Interviewer: What chemical problem does this site pose?

Designer: It mixes oily side chains with charged ones across helices, strands and loops, so a binder has to cover nonpolar surface without leaving polar groups stranded. The target is an AbiEi antitoxin from Rothia, a transcriptional regulator of a type IV toxin-antitoxin system, and the binder is a nanobody. Every structure and outcome here is computed, and none is measured.

Interviewer: The target sequence is: MTQLETLHRKLLTCQELLARYASRHQFDTAIARGVYRRVARGIYMHRHDWSQLTREEAYLARVLALASSYQGIIFSHSTAAILHGLPFEKLPERVHVYSYHRTRAKDYTVHHGELHLPTETTVLSPGLRITSLERTLNDLSAADSPRTHRVRF

The starting nanobody, numbered sequentially rather than by an antibody scheme, is: QVQLQESGGGLVQAGGSLRLSCAASGSLSGYINVGWYRQAPGKEREQVAGILKLGILLYADSVKGRFTISRDNDTVYLQMNSLKPEDTAVYYCAALRPPRSNRYKVDGYWGQGTQVTVSS

Modelled complex:
């Protein structure tokens, strides 16, 4: 079982948590007492499990939680780079995504632009959609050097 | 560095199955993406499946649910089920890693390819 699959199993939807409690009141009480950490909208992790995560694991848990919270989300740039296994010196502070709409979000950085579907995205287990490796490298290269640059294999 | 050798290609009727193998001469440690690409005549090469550095599995949309990638030590497999004529291509085993001097490139180490032909 991969690191990503192990993290995914620790994330719980609001619906899944309600099934563990006899009543809404007991669930609300557990939330108010900090038994669970909210990782994304409607997505939680038990406080103990969260406390055991490395910084890298916490970042990946946020990625997975966002994927569960928003349909059609596509991870990009440094987030996609990390998921592809490209080396990094520091974890980015925010999760990077492509979005159709310009919206401000506290928890992630939104990139806009043309994506050629399906060729410029790929799907990871357990169901994350990210920019392809070639597109990810091109996006990162363009961010550092704003001339057009294409990575080919 | 690593040398890759594909086997298992051939001719098969639509709906059939094939299993491709890729033997590596050396360690696949340090490679960020090990897996399979394909190229049909007149088309760009596309990634079909991969095993990423974190053990994450990757599939192209066109093959998800039909193809399964796996690895046993230094051999990588692609189980291809429910084959379609559109899957006809040369299939390449590839191992990718970033070069030490450029963090925004990857070096690709490729096998010579194995032909898969799916007849209708």
């Amino acid at each position: 079982m991969t690191q990503l699959e192990t993290l995914h199993r620790k994330l719980l939807t609001c619906q899944e948590l309600l099934a563990r409690y006899a009543s809404r009141h007991q669930f609300d009480t557990a939330i108010a007492r900090g038994v669970y950490r909210r990782v994304a909208r409607g997505i939680y992790m038990h406080r103990h499990d969260w406390s055991q995560l490395t910084r890298e694991e916490a970042y990946l848990a946020r990625v997975l939680a966002l994927a569960s919270s928003y349909q059609g989300i596509i991870f990009s740039h440094s987030t996609a780079a990390i998921l592809h296994g490209l080396p990094f010196e520091k974890l980015p502070e925010r999760v990077h995504v492509y979005s159709y709409h310009r919206t401000r979000a506290k928890d992630y950085t939104v990139h806009h632009g043309e994506l050629h579907l399906p060729t410029e995205t790929t799907v990871l287990s357990p169901g994350l959609r990210i920019t392809s490796l070639e597109r990810t490298l091109n996006d990162l290269s363009a961010a550092d050097s704003p001339r057009t640059h294409r990575v080919r294999f | 560095q690593v040398q890759l050798q594909e086997s298992g290609g051939g001719l098969v009727q639509a709906g059939g199955s094939l299993r491709l193998s890729c033997a590596a001469s050396g360690s696949l440690s340090g490679y960020i993406n090990v897996g399979w690409y394909r190229q049909a005549p007149g088309k760009e090469r596309e990634q079909v499946a991969g095993i990423l550095k974190l053990g994450i599995l990757l599939y192209a949309d066109s093959v998800k649910g039909r193809f399964t990638i796996s690895r046993d030590n230094d051999t990588v497999y692609l189980q291809m089920n429910s084959l379609k004529p559109e899957d006809t291509a040369v299939y390449y085993c590839a191992a990718l890693r970033p070069p030490r001097s450029n963090r925004y490139k990857v070096d690709g180490y490729w096998g010579q390819g194995t032909q898969v032909t799916v007849s209708s």

Each candidate faces the incumbent, the best design so far. How does swapping the binder's valine 106 to leucine stack up?

Designer: Behind, by prediction. In the CDR3 loop, Val106 rests against the target's Leu137 and Phe153. The longer leucine keeps Leu137 but trades Phe153 for Leu133, while binder Ile32 loses target Gly85. In this setting, that seems a poor exchange.

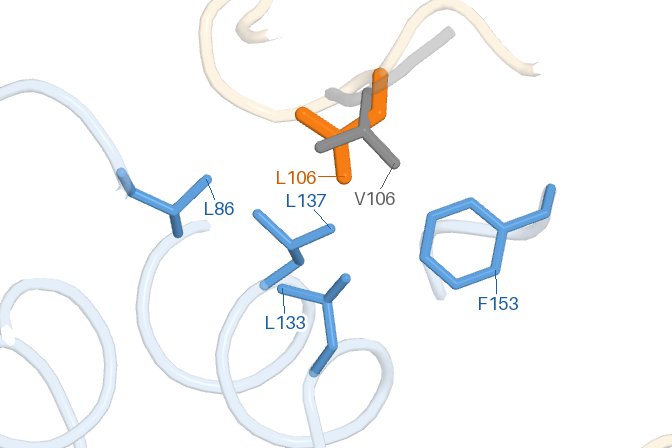
Valine 106 (gray) to leucine (orange), with target Leu86, Leu133, Leu137 and Phe153 in blue. Only one of the repeated predictions is pictured each time, with dashes for its possible hydrogen bonds; the description keeps to bonds found in a majority of the models.

Interviewer: Tell me whether glycine 55 to leucine, with tyrosine 104 to glutamine, affects binding.

Designer: It seems to: predicted binding weakens sharply. Gly55 in CDR2 only grazes target Thr2, but Tyr104 in CDR3 lies against target Leu140 and Asp144 and hydrogen-bonds to the latter. The candidate has no reliable placement. Losing the ring could be responsible, as could crowding at position 55.

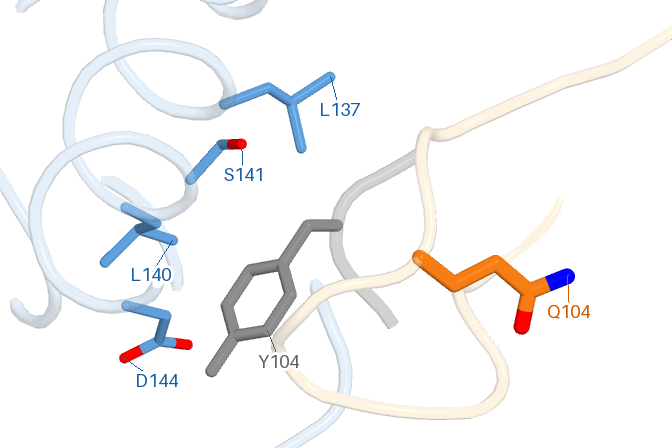
Tyrosine 104 to glutamine, overlaid on the incumbent's pose, near target Leu140 and Asp144.

Interviewer: Can I order leucine 52 to threonine plus proline 98 to methionine without losing binding?

Designer: No, binding is expected to drop. In CDR2, Thr52 settles against target His84, which leucine only brushed. In CDR3, Met98 adds target Leu86 to proline's contact with Pro87. Other contacts appear too, but binder Lys53 loses target Gly85 and binder Leu58 loses target Thr122. Neither swap can be singled out.

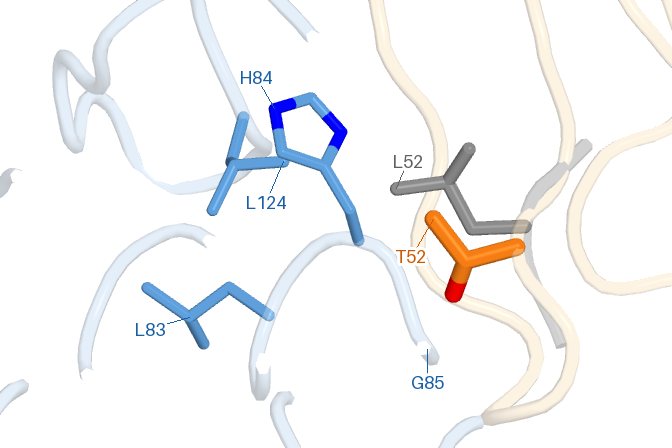
Leucine 52 to threonine, beside target Leu83, His84 and Leu124.

Interviewer: How does leucine 96 to glycine compare with the incumbent?

Designer: Far behind in the predictions. Leu96 in CDR3 leans on target Phe153, and with glycine no dependable pose emerges. Removing the side chain probably uncovers that ring and may loosen the loop.

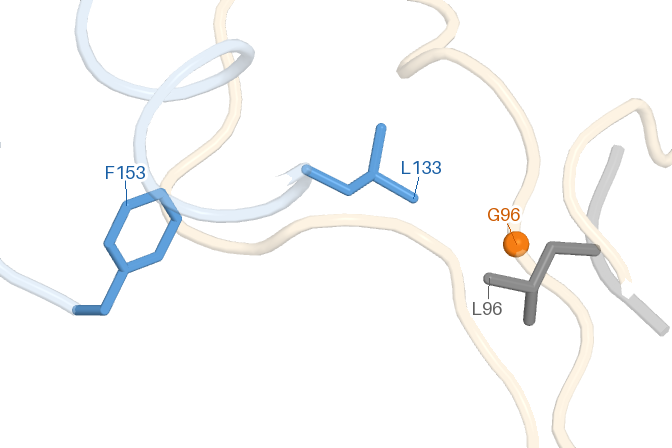
Leucine 96 to glycine, with target Leu133 and Phe153.

Interviewer: Does proline 98 to leucine affect binding?

Designer: Apparently: modelled binding weakens. Pro98 sits against target Pro87, whereas the leucine candidate's placement is too uncertain to read contacts from. Proline's rigidity may help this version of the loop.

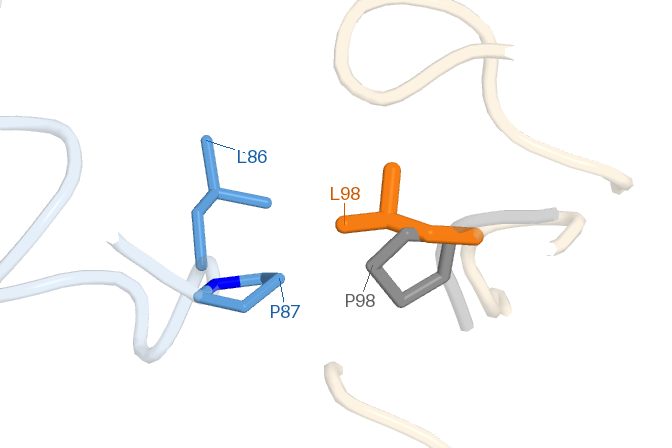
Proline 98 to leucine, beside target Leu86 and Pro87.

Interviewer: Can I order isoleucine 56 to glycine without worrying?

Designer: Yes, binding is predicted to improve. Ile56 in CDR2 contacts target Leu4 and Leu124, while glycine merely skims Thr2, Leu124 and Ser125. However, binder Leu54 now reaches target Leu83, binder Leu57 gains a backbone hydrogen bond to target Ser125, and binder Pro98 meets target Leu86, though binder Lys53 loses target Gly85. Less bulk and a freer backbone may let the neighbours settle. The incumbent now carries Gly56.

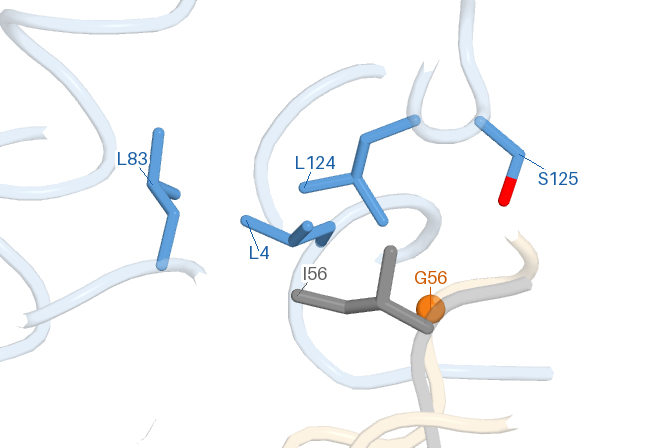
Isoleucine 56 to glycine, with target Leu4, Leu83, Leu124 and Ser125.

Interviewer: Where does valine 106 to aspartate stand against that incumbent?

Designer: Far behind, as computed. Here Val106 touches Leu133 and Leu137 on a target helix, and the aspartate candidate finds no convincing fit. Burying a carboxylate against leucines would strip its water and offer nothing in return.

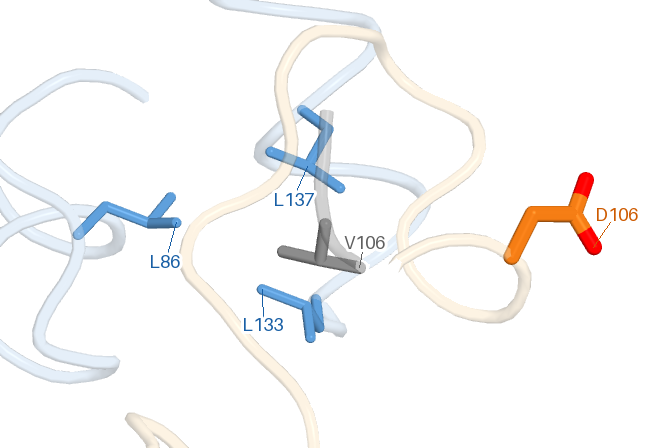
Valine 106 to aspartate, overlaid on the incumbent's pose, near target Leu86, Leu133 and Leu137.

Interviewer: Tell me whether glycine 56 to proline, with leucine 58 to aspartate, changes binding.

Designer: It seems to: predicted binding falls steeply. Gly56 makes only glancing contact, but Leu58, also in CDR2, covers Thr122 and Leu124 on a target strand. The new pose is unreliable. Proline may constrain the loop, aspartate may put charge on a nonpolar surface, or both.

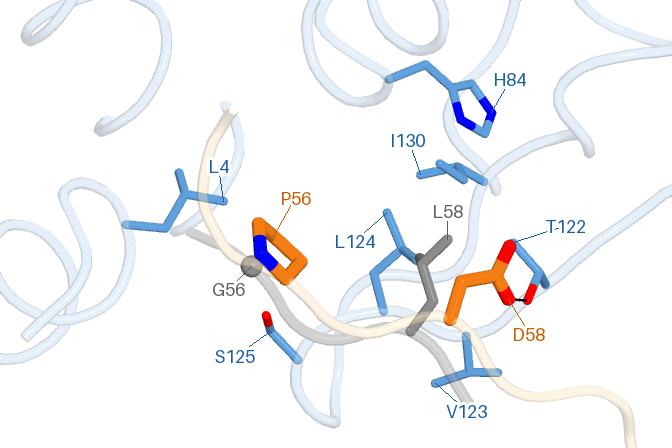
Glycine 56 to proline and leucine 58 to aspartate, along target Thr122, Val123, Leu124 and Ser125.

Interviewer: Is leucine 58 to methionine safe to order?

Designer: No, expect weaker binding. Methionine keeps target Thr122 and Leu124, but binder Leu54 loses target Leu83. Branched leucine may hold the loop in place better than a flexible chain does.

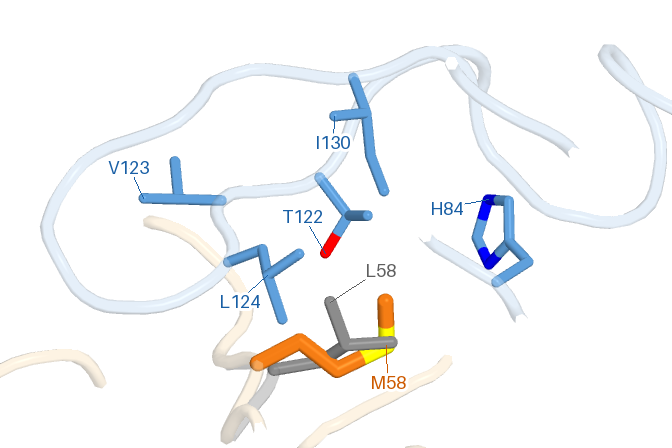
Leucine 58 to methionine, with target Thr122 and Leu124.

Interviewer: How does tyrosine 59 to isoleucine, with proline 99 to serine, stack up?

Designer: Ahead, by prediction, so both carry forward. Position 59 in CDR2 keeps its backbone pairing with target Val123 and adds a backbone hydrogen bond to target Thr122, one the starting design also has. Position 99 in CDR3 makes no lasting contact either way, and binder Pro98 loses target Leu86. Isoleucine's preference for strands might help, but the credit cannot be divided.

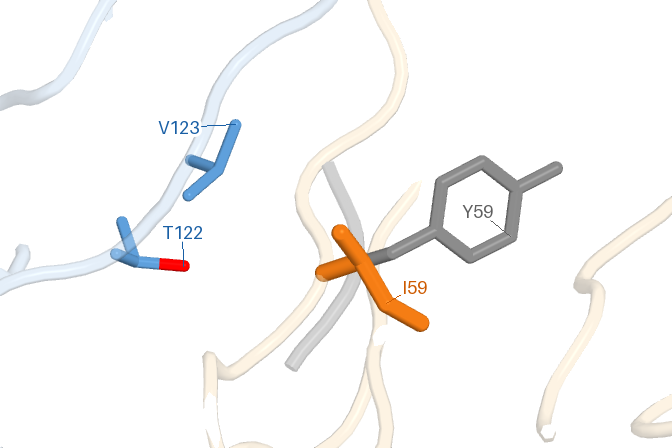
Tyrosine 59 to isoleucine, beside target Thr122 and Val123.

Interviewer: Does proline 98 to alanine make a difference?

Designer: It doesn't appear to: predicted binding is about level. Alanine touches target Pro87 just as proline does, suggesting the ring is dispensable here. The incumbent keeps proline.

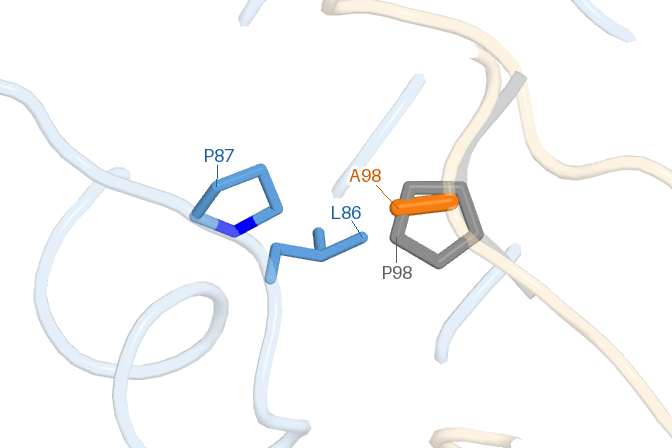
Proline 98 to alanine, with target Leu86 and Pro87.

Interviewer: Can I order valine 106 to leucine on this incumbent without losing binding?

Designer: Yes, binding is now expected to improve, and Leu106 is kept. Valine here contacts target Leu133, Leu137 and Phe153, and leucine again gives up Phe153. This time binder Ile32 and Asn33 in CDR1 also close onto target Leu133, although binder Pro98 eases off target Pro87. The swaps adopted since the start presumably change how the larger side chain fits.

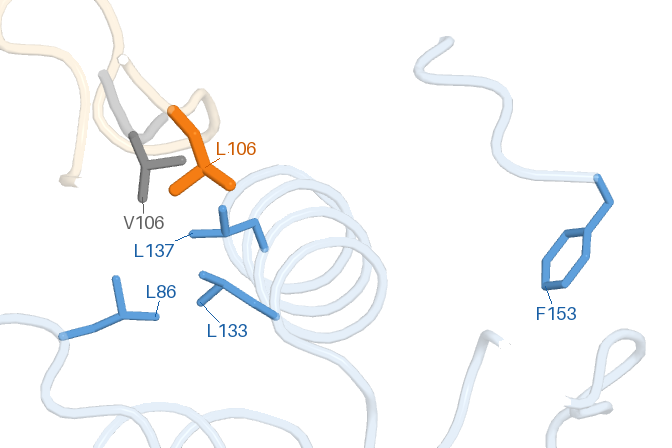
Valine 106 to leucine, among target Leu86, Leu133, Leu137 and Phe153.

Interviewer: And how does proline 98 to leucine compare on this background?

Designer: Ahead in the predictions, making it the incumbent. Proline now only brushes target Leu86 and Pro87, whereas leucine engages both and reaches target Leu137. It plausibly fills an oily gap that the starting design, where this swap fares worse, does not offer.

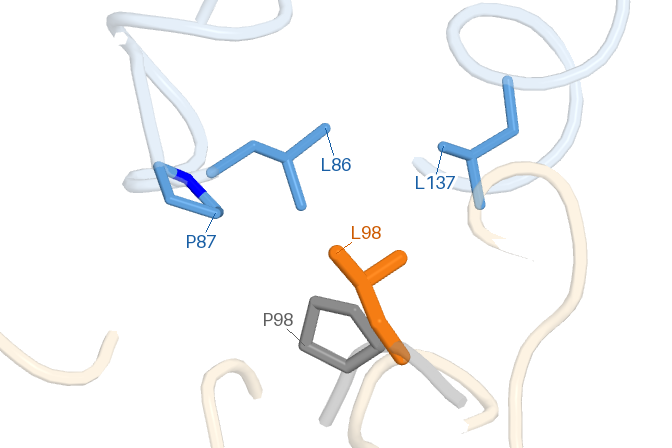
Proline 98 to leucine, with target Leu86, Pro87 and Leu137.

Interviewer: Tell me whether leucine 98 to arginine affects binding.

Designer: It seems to: computed binding weakens greatly. Arginine retains target Leu86 and Pro87 but loses Leu137. Binder Ile32 and Leu52 pick up target Leu86 and Leu124, respectively, yet a charge in this greasy patch probably costs much more.

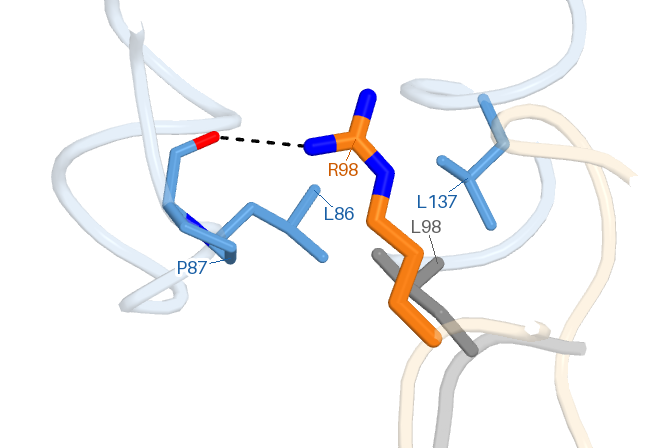
Leucine 98 to arginine, with target Leu86, Pro87 and Leu137.

Interviewer: Could I safely order leucine 52 to methionine with leucine 57 to arginine?

Designer: No, binding is predicted to drop. Met52 keeps target His84 and adds Leu83 and Leu124, while Arg57 in CDR2 preserves leucine's backbone pairing with target Ser125. These contacts don't explain the decline.

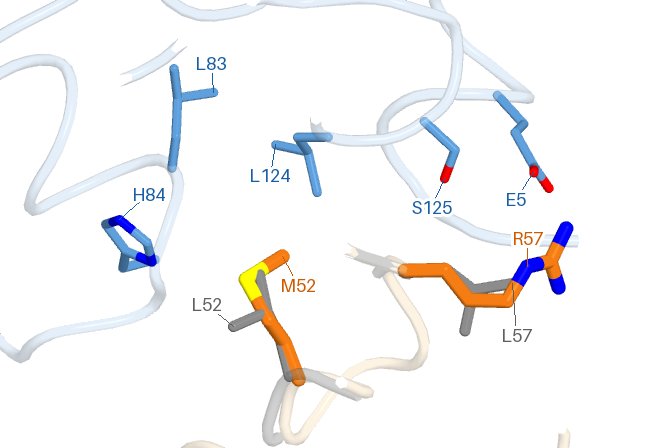
Leucine 52 to methionine and leucine 57 to arginine, near target Leu83, His84, Leu124 and Ser125.

Interviewer: How does leucine 58 to alanine stack up?

Designer: Far behind, as modelled. Leu58 presses on target Leu124, while alanine hardly reaches that strand. Binder Leu52 gains contact with target Leu124, but apparently cannot replace the missing bulk.

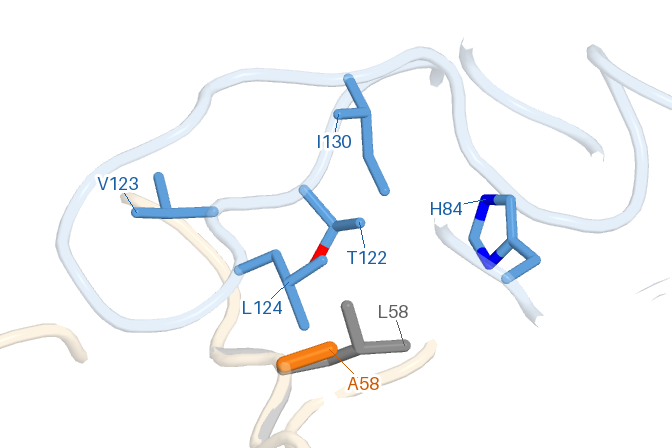
Leucine 58 to alanine, beside target Thr122, Val123 and Leu124.

Interviewer: Which design comes out best overall?

Designer: The one combining isoleucine 56 to glycine, tyrosine 59 to isoleucine, proline 98 to leucine, proline 99 to serine and valine 106 to leucine. Its predicted binding is far better than the starting design's, and its interface is modelled with confidence.

Its sequence is: QVQLQESGGGLVQAGGSLRLSCAASGSLSGYINVGWYRQAPGKEREQVAGILKLGGLLIADSVKGRFTISRDNDTVYLQMNSLKPEDTAVYYCAALRLSRSNRYKLDGYWGQGTQVTVSS

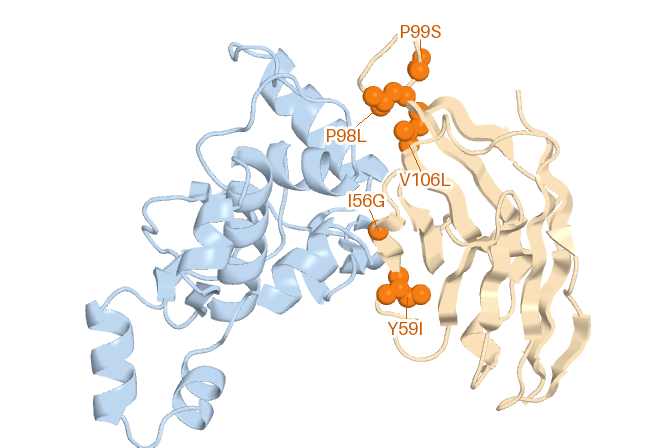
The final complex, with the target pale blue, the binder pale orange and side chains that differ from the start as orange spheres.

Interviewer: So what does this target want from a binder?

Designer: The predictions favor backbone pairing along its strand, together with nonpolar cover for its leucines. Binder Leu57 and Ile59 pair with target Ser125 and Val123. Between them, position 58 does better with leucine than methionine or alanine, and nearby 56 prefers glycine to isoleucine.

In CDR3, they favor leucines at 98 and 106, covering target Leu86, Pro87, Leu133 and Leu137. That preference depends on context, since either alone sets the starting design back. Binder Leu96 is worth keeping, and probably Tyr104, although its only replacement comes paired with another swap. Polar links include binder Asp61 to target Arg129 and binder Tyr37 to target Glu134, but no candidate tests them.

The predictions argue against arginine at 98, aspartate at 106, and cutting back the leucines at 58 or 96. They also caution against assuming that added contacts mean a better design, or that a swap rejected once will fare the same after its surroundings change.